# Fitting a minibinder to a DinB family protein

The surface this binder covers is a short helix and its neighboring loops on a DinB family protein from Flavobacteriaceae. It presents a proline, aromatic rings and a lysine to the first and third helices of the 70-residue minibinder. Every structure and binding effect described here is computed, not measured.

Target: MSSTKPKNLLIQPVVGFDKEIGILISQLQYVREITYNLIDELSEEALDFRLNNQFNSIGTILFHIAALEYSSIVKYVLNRQLTPKEYKYYFFGITGNLIHNAIKGKSVDFYKQELDKSRKLTLDKLAELKDPWLSIKDKELKKKYSVNNYFYIRHIADDESSHQGQIKWIISSYKQTPNH

Starting binder: DEEKIRFLRASLNLFEKGVNSGLSPKEILRAVKAYLRAQIPDEDLFEEVYALFREAMRDYFGEEYDNIKD

A model of the two together, with the target as the first chain:
């Protein structure tokens, strides 16, 4: 079995957070540990490798994960839009629909730092909240949806977990490429 | 700030179209600048949005975009 699976498989409350918020934090942390295990030994070349011009690199995917988390917390926890400076910073990470080669030449440590910075905002702001906040519905969405804050935080983990599949395929393809 | 974000997003989309069409960095900057001039009559807002776009290009691509005069 792959060594990417975390040793701690307990999904449980976390000290410093309300019960249900802490359980969400535990899930976010579990998913992040898998991401880190996947990328820990990757070279800059592996992080920049693309299957073809229809796919993003691992580095781009990692930056998108960080950008999505940051923008989600700003929008749904802080109840504001990104500032122009924040939007500029995450310019090529904000939308998952654009295929580009804008993010390259960065180390694993760069991407881990980006992921950690976005996660710090998440942890700082969720620590200020109580469980009833999770059940509050988003009244500003169109009438087609029923969405609450629980979904918005859960989605951060879902997005990262979905992208782990893409990262695994890129790693497998890269290892099949002669790089001696 | 919502209006600035909207124009920055449009600039990103135009950048992607330019790259996919094989435009040079200089051609892309011209296209984005012309687009923003056409969309933003307020000169102060135009200058601010275009400056933010140029900063993004510098931050991500460095000298490839930094040294282009437009």
């Amino acid at each position: 079995m792959s060594s990417t699976k975390p040793k701690n498989l307990l999904i449980q409350p976390v000290v410093g957070f309300d019960k249900e918020i802490g359980i969400l934090i535990s899930q976010l942390q579990y998913v992040r540990e898998i991401t880190y295990n996947l990328i820990d030994e990757l070279s800059e070349e592996a992080l920049d490798f693309r299957l073809n011009n229809q796919f993003n690199s691992i580095g781009t995917i990692l930056f998108h994960i960080a950008a999505l988390e940051y923008s989600s917390i700003v929008k749904y926890v802080l109840n504001r839009q990104l500032t122009p400076k924040e939007y500029k910073y995450y310019f090529f990470g904000i939308t998952g629909n654009l295929i580009h080669n804008a993010i390259k030449g960065k180390s694993v440590d760069f991407y881990k730092q980006e992921l950690d910075k976005s996660r710090k905002l998440t942890l700082d702001k969720l620590a200020e909240l109580k469980d009833p906040w999770l059940s509050i519905k988003d009244k500003e969405l169109k009438k087609k949806y029923s969405v609450n804050n629980y979904f918005y935080i859960r989605h951060i983990a879902d997005d990262e977990s979905s992208h782990q599949g893409q990262i695994k395929w890129i790693i497998s393809s890269y290892k099949q490429t002669p790089n001696h | 700030d919502e209006e600035k974000i909207r124009f920055l997003r449009a600039s990103l989309n135009l950048f992607e179209k330019g790259v996919n069409s094989g435009l040079s960095p200089k051609e892309i900057l011209r296209a984005v600048k012309a687009y923003l001039r056409a969309q933003i009559p307020d000169e102060d807002l135009f200058e601010e949005v275009y400056a933010l776009f140029r900063e993004a290009m510098r931050d991500y691509f460095g000298e490839e975009y930094d040294n282009i005069k437009d």

Each mutant is made from, and compared with, the parent sequence, meaning the best design so far.

## 1. Mutant D1G, Y60K

The predicted effect of D1G with Y60K is strongly affinity-reducing. In the parent, binder Asp1 rests on target Pro84, while Tyr60 lies against target Phe92, Ala102 and Ile103 and hydrogen-bonds to the Tyr89 backbone. The mutant has no reliable placement. Losing the tyrosine ring may be costly, but the edits are not separated.

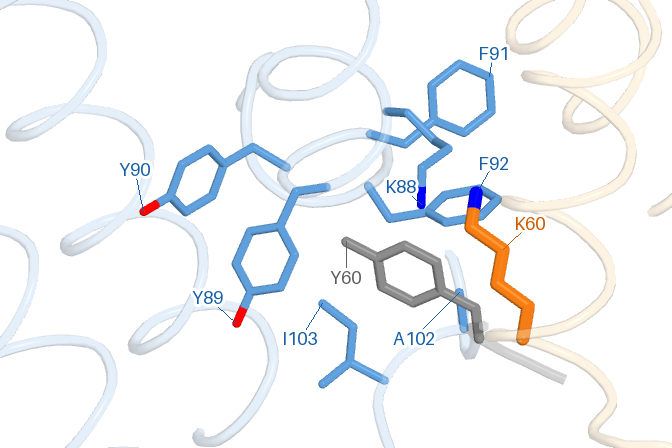
Y60K overlaid on the parent's pose near target Tyr89, Phe92, Ala102 and Ile103, with the old side chain gray, the new one orange and target residues blue. Only one of the repeated predictions is pictured each time, with dashes for its possible hydrogen bonds; some don't hold up in repeat predictions, and the text doesn't count them.

## 2. Mutant L8K, N13K, F15H

Carrying L8K, N13K and F15H, the modelled complex appears far less stable than the parent's, and its geometry is uncertain. Binder Leu8 ordinarily meets target Pro84 and Tyr87, Phe15 meets Phe92, and Asn13 has no consistent partner. Polar replacements plausibly suit these hydrophobic contacts poorly.

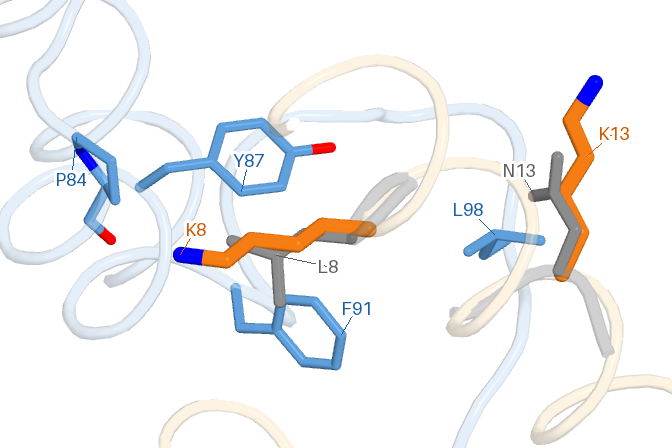
L8K and N13K overlaid on the parent's pose near target Pro84, Tyr87, Phe91 and Leu98.

## 3. Mutant L12K, D59L, F61E

The L12K, D59L, F61E mutant looks like a worse binder in prediction, with no dependable pose. It puts charges where binder Leu12 contacts target Phe91 and Phe92 and where Phe61 contacts Phe92 and Ala102. It also removes binder Asp59's salt bridge to target Lys88. Any of these could contribute.

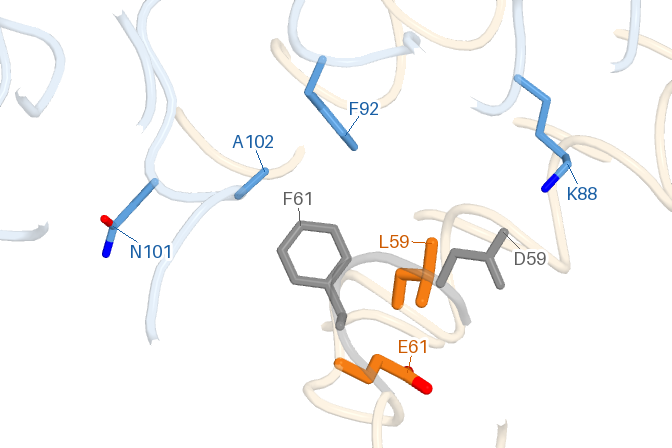
D59L and F61E overlaid on the parent's pose near target Lys88, Phe92 and Ala102.

## 4. Mutant L12F, E16Q, E55R

Compared with the parent, the binder carrying L12F, E16Q and E55R shows a large predicted loss of affinity. Its placement is unresolved. Binder Leu12 adjoins the target's paired phenylalanines, Glu16 only grazes target Leu98, Ile99 and His100, and Glu55 lies against target Lys88. The larger ring may fit badly, or the arginine may repel the lysine.

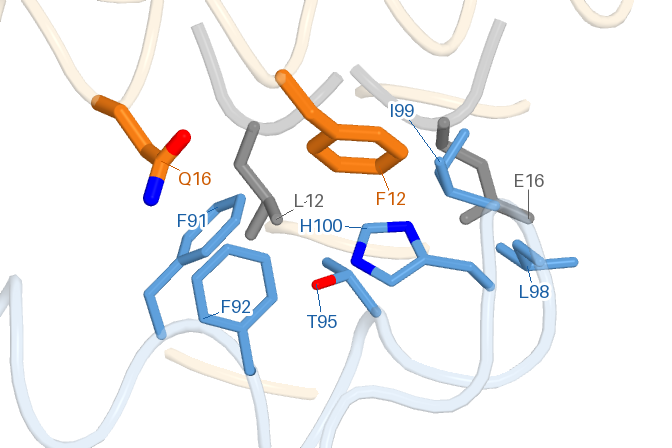
L12F and E16Q near target Phe91, Phe92, Leu98, Ile99 and His100.

## 5. Mutant L12V

Should the binder carry L12V, its affinity is expected to fall. No convincing pose emerges. Valine is hydrophobic but shorter than leucine and less suited to a helix, so it may not reproduce binder Leu12's fit against target Phe91 and Phe92.

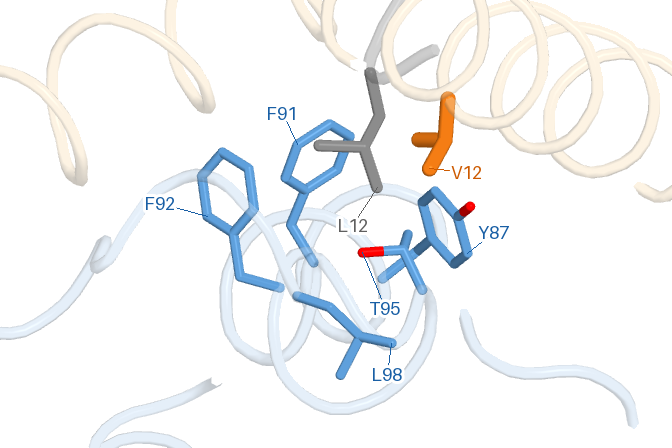
L12V near target Tyr87, Phe91 and Phe92.

## 6. Mutant L52I

L52I is predicted to be affinity-reducing. Binder Leu52 merely brushes target Pro84, Lys85 and Lys88, yet its isomer leaves the complex poorly defined. Such light contacts do not explain the loss, though branching beside the backbone might disturb the third helix.

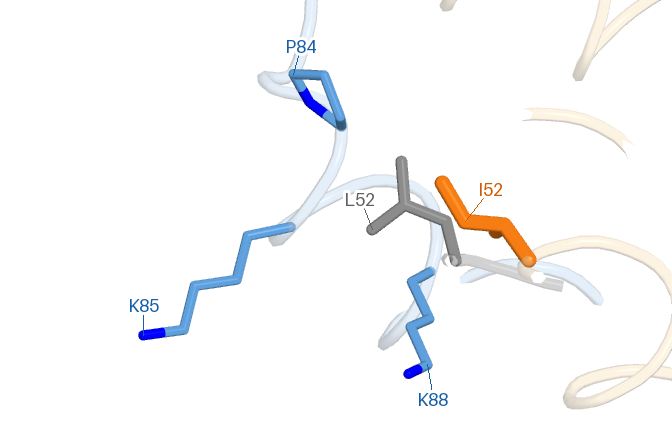
L52I near target Pro84, Lys85 and Lys88.

## 7. Mutant D1N, L8V, Y60F

With D1N, L8V and Y60F, the computed complex appears less stable and cannot be placed with confidence. Binder Asp1 loses its charge beside target Pro84, Leu8 shortens beside Pro84 and Tyr87, and Tyr60 keeps its ring by Phe92 but loses its hydroxyl. These conservative edits cannot be judged individually.

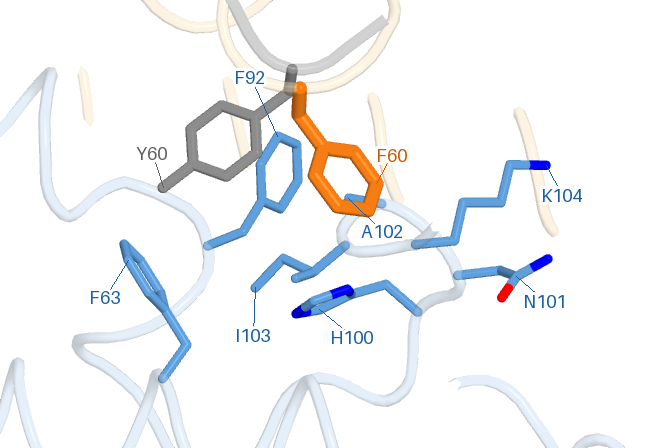
Y60F overlaid on the parent's pose near target Phe92, Ala102 and Ile103.

## 8. Mutant I5E, E16R

The I5E, E16R mutant looks like a much worse binder in the model, which finds no clear arrangement for it. Binder Ile5 normally covers target Pro84 and Tyr87, where a carboxylate would probably be costly to bury. The charge reversal at peripheral binder Glu16 may also matter. The starting design remains the parent.

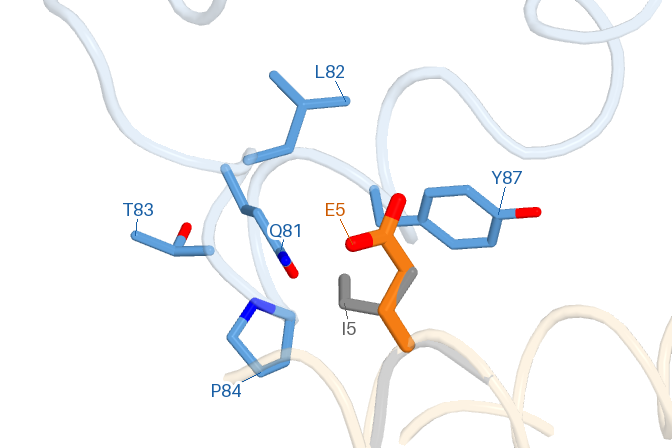
I5E overlaid on the parent's pose near target Gln81, Pro84 and Tyr87.

## 9. Mutant I5L, R9K, A31R

Relative to the parent, the binder carrying I5L, R9K and A31R shows a large predicted gain in affinity. Binder Leu5 retains target Pro84 and Tyr87 and adds Gln81. Lys9 lies against target Tyr87, which Arg9 only skimmed, while position 31 in the binder's second helix makes no lasting contact either way.

Elsewhere, binder Leu52 settles on target Pro84 and Tyr60 reaches Asn101, although Leu8 leaves Tyr87. A better-seated first helix is a plausible cause, but no edit earns the credit alone. All three enter the parent sequence.

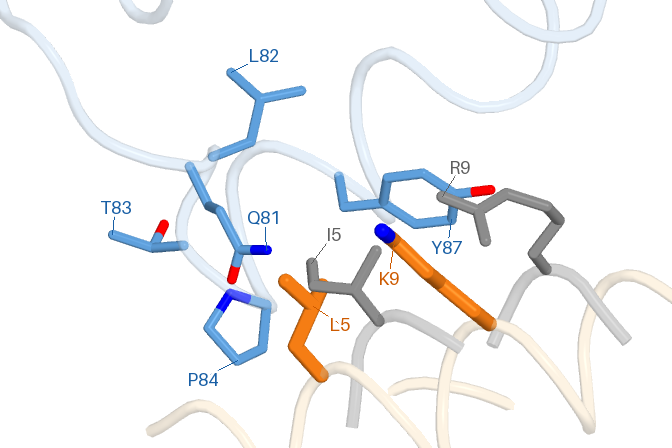
I5L and R9K near target Gln81, Pro84 and Tyr87.

## 10. Mutant L5F

If the binder carries L5F, its predicted affinity falls sharply. Binder Phe5 still meets target Pro84 and Tyr87 but loses Leu5's contact with Gln81. Hydrophobicity alone seems insufficient: a rigid ring may fit this site less well than a branched aliphatic chain.

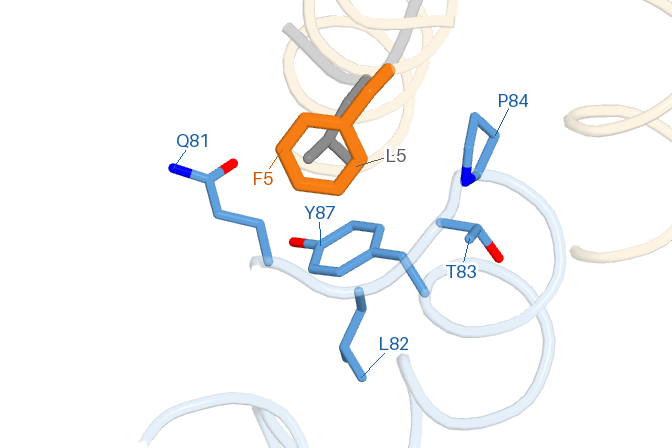
L5F near target Gln81, Pro84 and Tyr87.

## 11. Mutant K9R, E16V, L52E

Together, K9R, E16V and L52E are computed to be strongly affinity-reducing, leaving no trustworthy pose. In this parent, binder Lys9 touches target Tyr87, Glu16 touches Asn97 and Ile99, and Leu52 touches Pro84. A charge against the proline is one possible cause, confounded with the other edits.

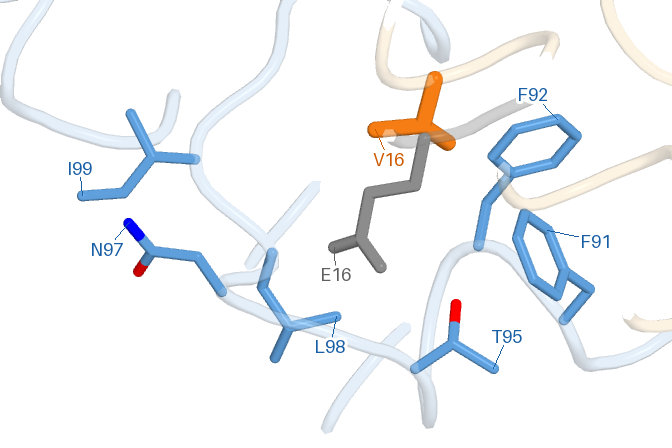
E16V near target Phe91, Asn97, Leu98 and Ile99.

## 12. Mutant L5R, E16D, Y60R

Carrying L5R, E16D and Y60R, the predicted complex appears much less stable, and its orientation is unclear. Arginines replace binder Leu5, by target Pro84 and Tyr87, and Tyr60, by Phe92 and the Ile99 to Ala102 loop. Both bring charge to largely nonpolar contacts, while binder Asp16 shortens the reach toward target Asn97 and Ile99.

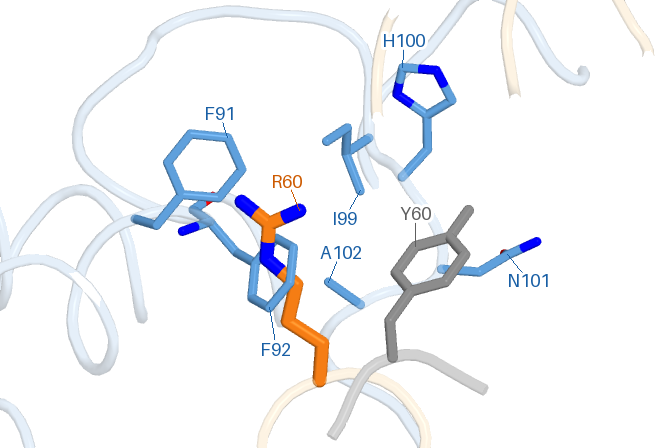
Y60R overlaid on the parent's pose near target Phe92, Ile99, Asn101 and Ala102.

## 13. Mutant E16M

The E16M mutant looks like a better binder in prediction. Where binder Glu16 met target Asn97 and Ile99, Met16 lies on Phe91. A flexible, nonpolar chain probably suits that ring and extends the hydrophobic face of the first helix. Binder Leu8 also regains target Tyr87, while Tyr60 releases Asn101. E16M joins the parent sequence.

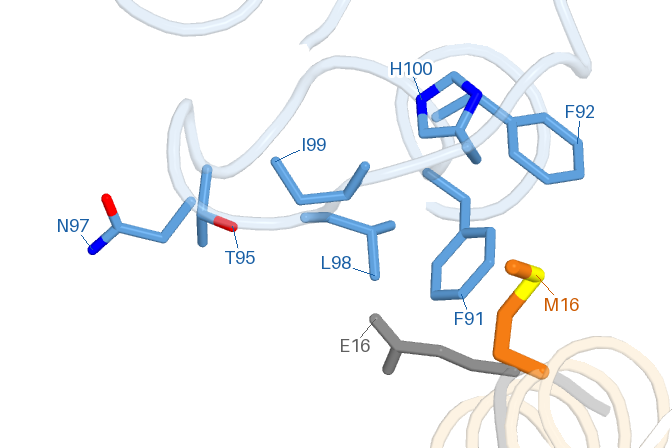
E16M near target Phe91, Asn97, Leu98 and Ile99.

## 14. Mutant Y60R

Against the parent, the binder carrying Y60R shows a steep loss of computed affinity. Binder Arg60 keeps target Phe92 and Ala102 and adds Phe63 and Ile103. Binder Met16 gains target Phe92, Leu8 and Leu52 gain Lys88, and Leu52 leaves Pro84. Wider contact need not mean better contact: these nonpolar neighbors may compensate poorly for taking arginine's charge out of water.

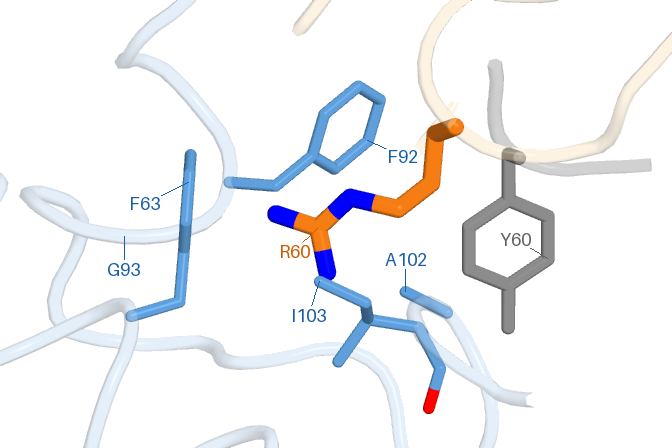
Y60R, with the parent binder overlaid on the new pose, near target Phe63, Phe92, Ala102 and Ile103.

## 15. Mutant L5T, F15K

Should the binder carry L5T and F15K, its affinity is predicted to drop greatly. The model settles on no firm pose. Binder Leu5's cover of target Gln81, Pro84 and Tyr87 and Phe15's contact with Phe92 both pass to polar residues, and either could be responsible.

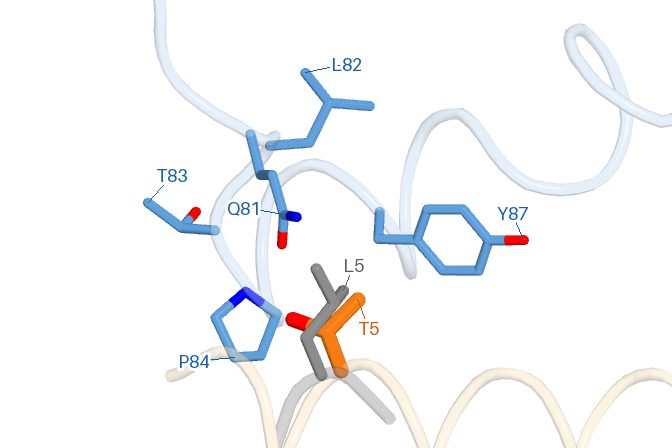
L5T near target Gln81, Pro84 and Tyr87.

## 16. Mutant L12F

On its own, L12F is modelled as affinity-reducing. Binder Phe12 keeps Leu12's current partners, target Tyr87 and Phe91, and adds Lys88. Binder Leu52 shifts from target Pro84 and Lys85 to Lys88, while Tyr60 gains Ile103 and a hydrogen bond to the Tyr89 backbone. The contacts do not clearly explain the loss, but the earlier valine result also suggests that leucine's size and shape fit best.

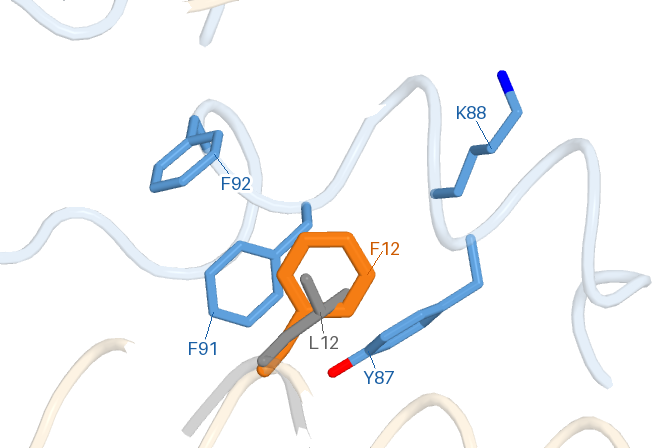
L12F near target Tyr87, Lys88 and Phe91.

## 17. Mutant K4A, F61Y

With K4A and F61Y, the modelled complex appears more stable than the parent's. Binder Ala4 only grazes target Pro84, on which Lys4 rested, and neither Phe61 nor Tyr61 holds a consistent target contact. Binder Leu52 gains target Lys88, but the contacts offer no clear cause and neither edit is isolated. Both are kept.

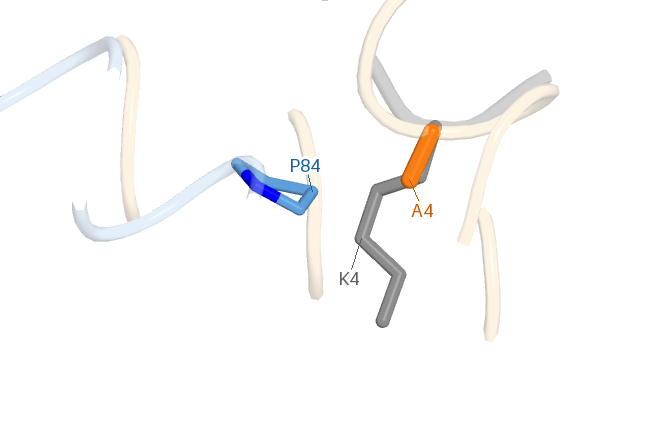
K4A near target Pro84.

## The resulting design

The best design combines K4A, I5L, R9K, E16M, A31R and F61Y. Its interface is predicted with confidence, and its computed binding is far better than that of the start.

Final binder: DEEALRFLKASLNLFMKGVNSGLSPKEILRRVKAYLRAQIPDEDLFEEVYALFREAMRDYYGEEYDNIKD

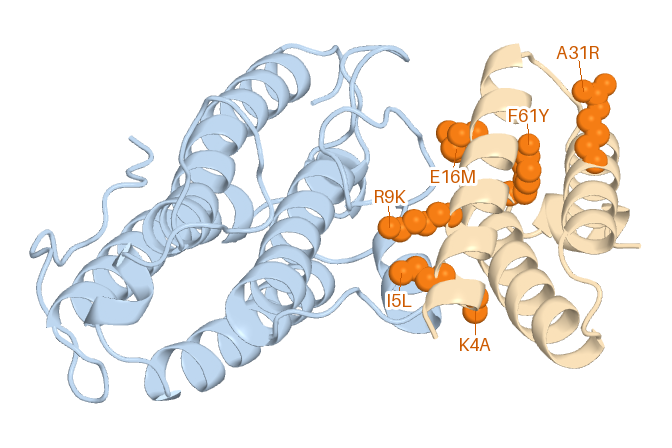
The whole final complex, with the target pale blue, the binder pale orange and side chains that differ from the start as orange spheres.

## What the target wants

The predictions favor a largely hydrophobic face on the binder's first helix. Leu5 and Leu8 cover target Pro84 and Tyr87, with Leu5 also reaching Gln81, and Lys9 lies along Tyr87. Binder Leu12 meets target Tyr87 and Phe91, Phe15 meets Phe92, and Met16 meets Phe91 and Leu98.

On the third helix, they favor Leu52 against target Pro84, Lys85 and Lys88, and aromatic Tyr60 against Phe92 and Ala102. Binder Ala56 sits by target Lys88, while acidic Glu55 and Asp59 form salt bridges to it, although none of these three is tested alone.

Single edits give the firmest guidance on the binder: prefer methionine to glutamate at 16, and avoid phenylalanine at 5, valine or phenylalanine at 12, isoleucine at 52 and arginine at 60. Combined edits also caution against polar or charged replacements on the hydrophobic face. Overall, the predictions favor nonpolar side chains of the proper shape, with acidic groups beside target Lys88.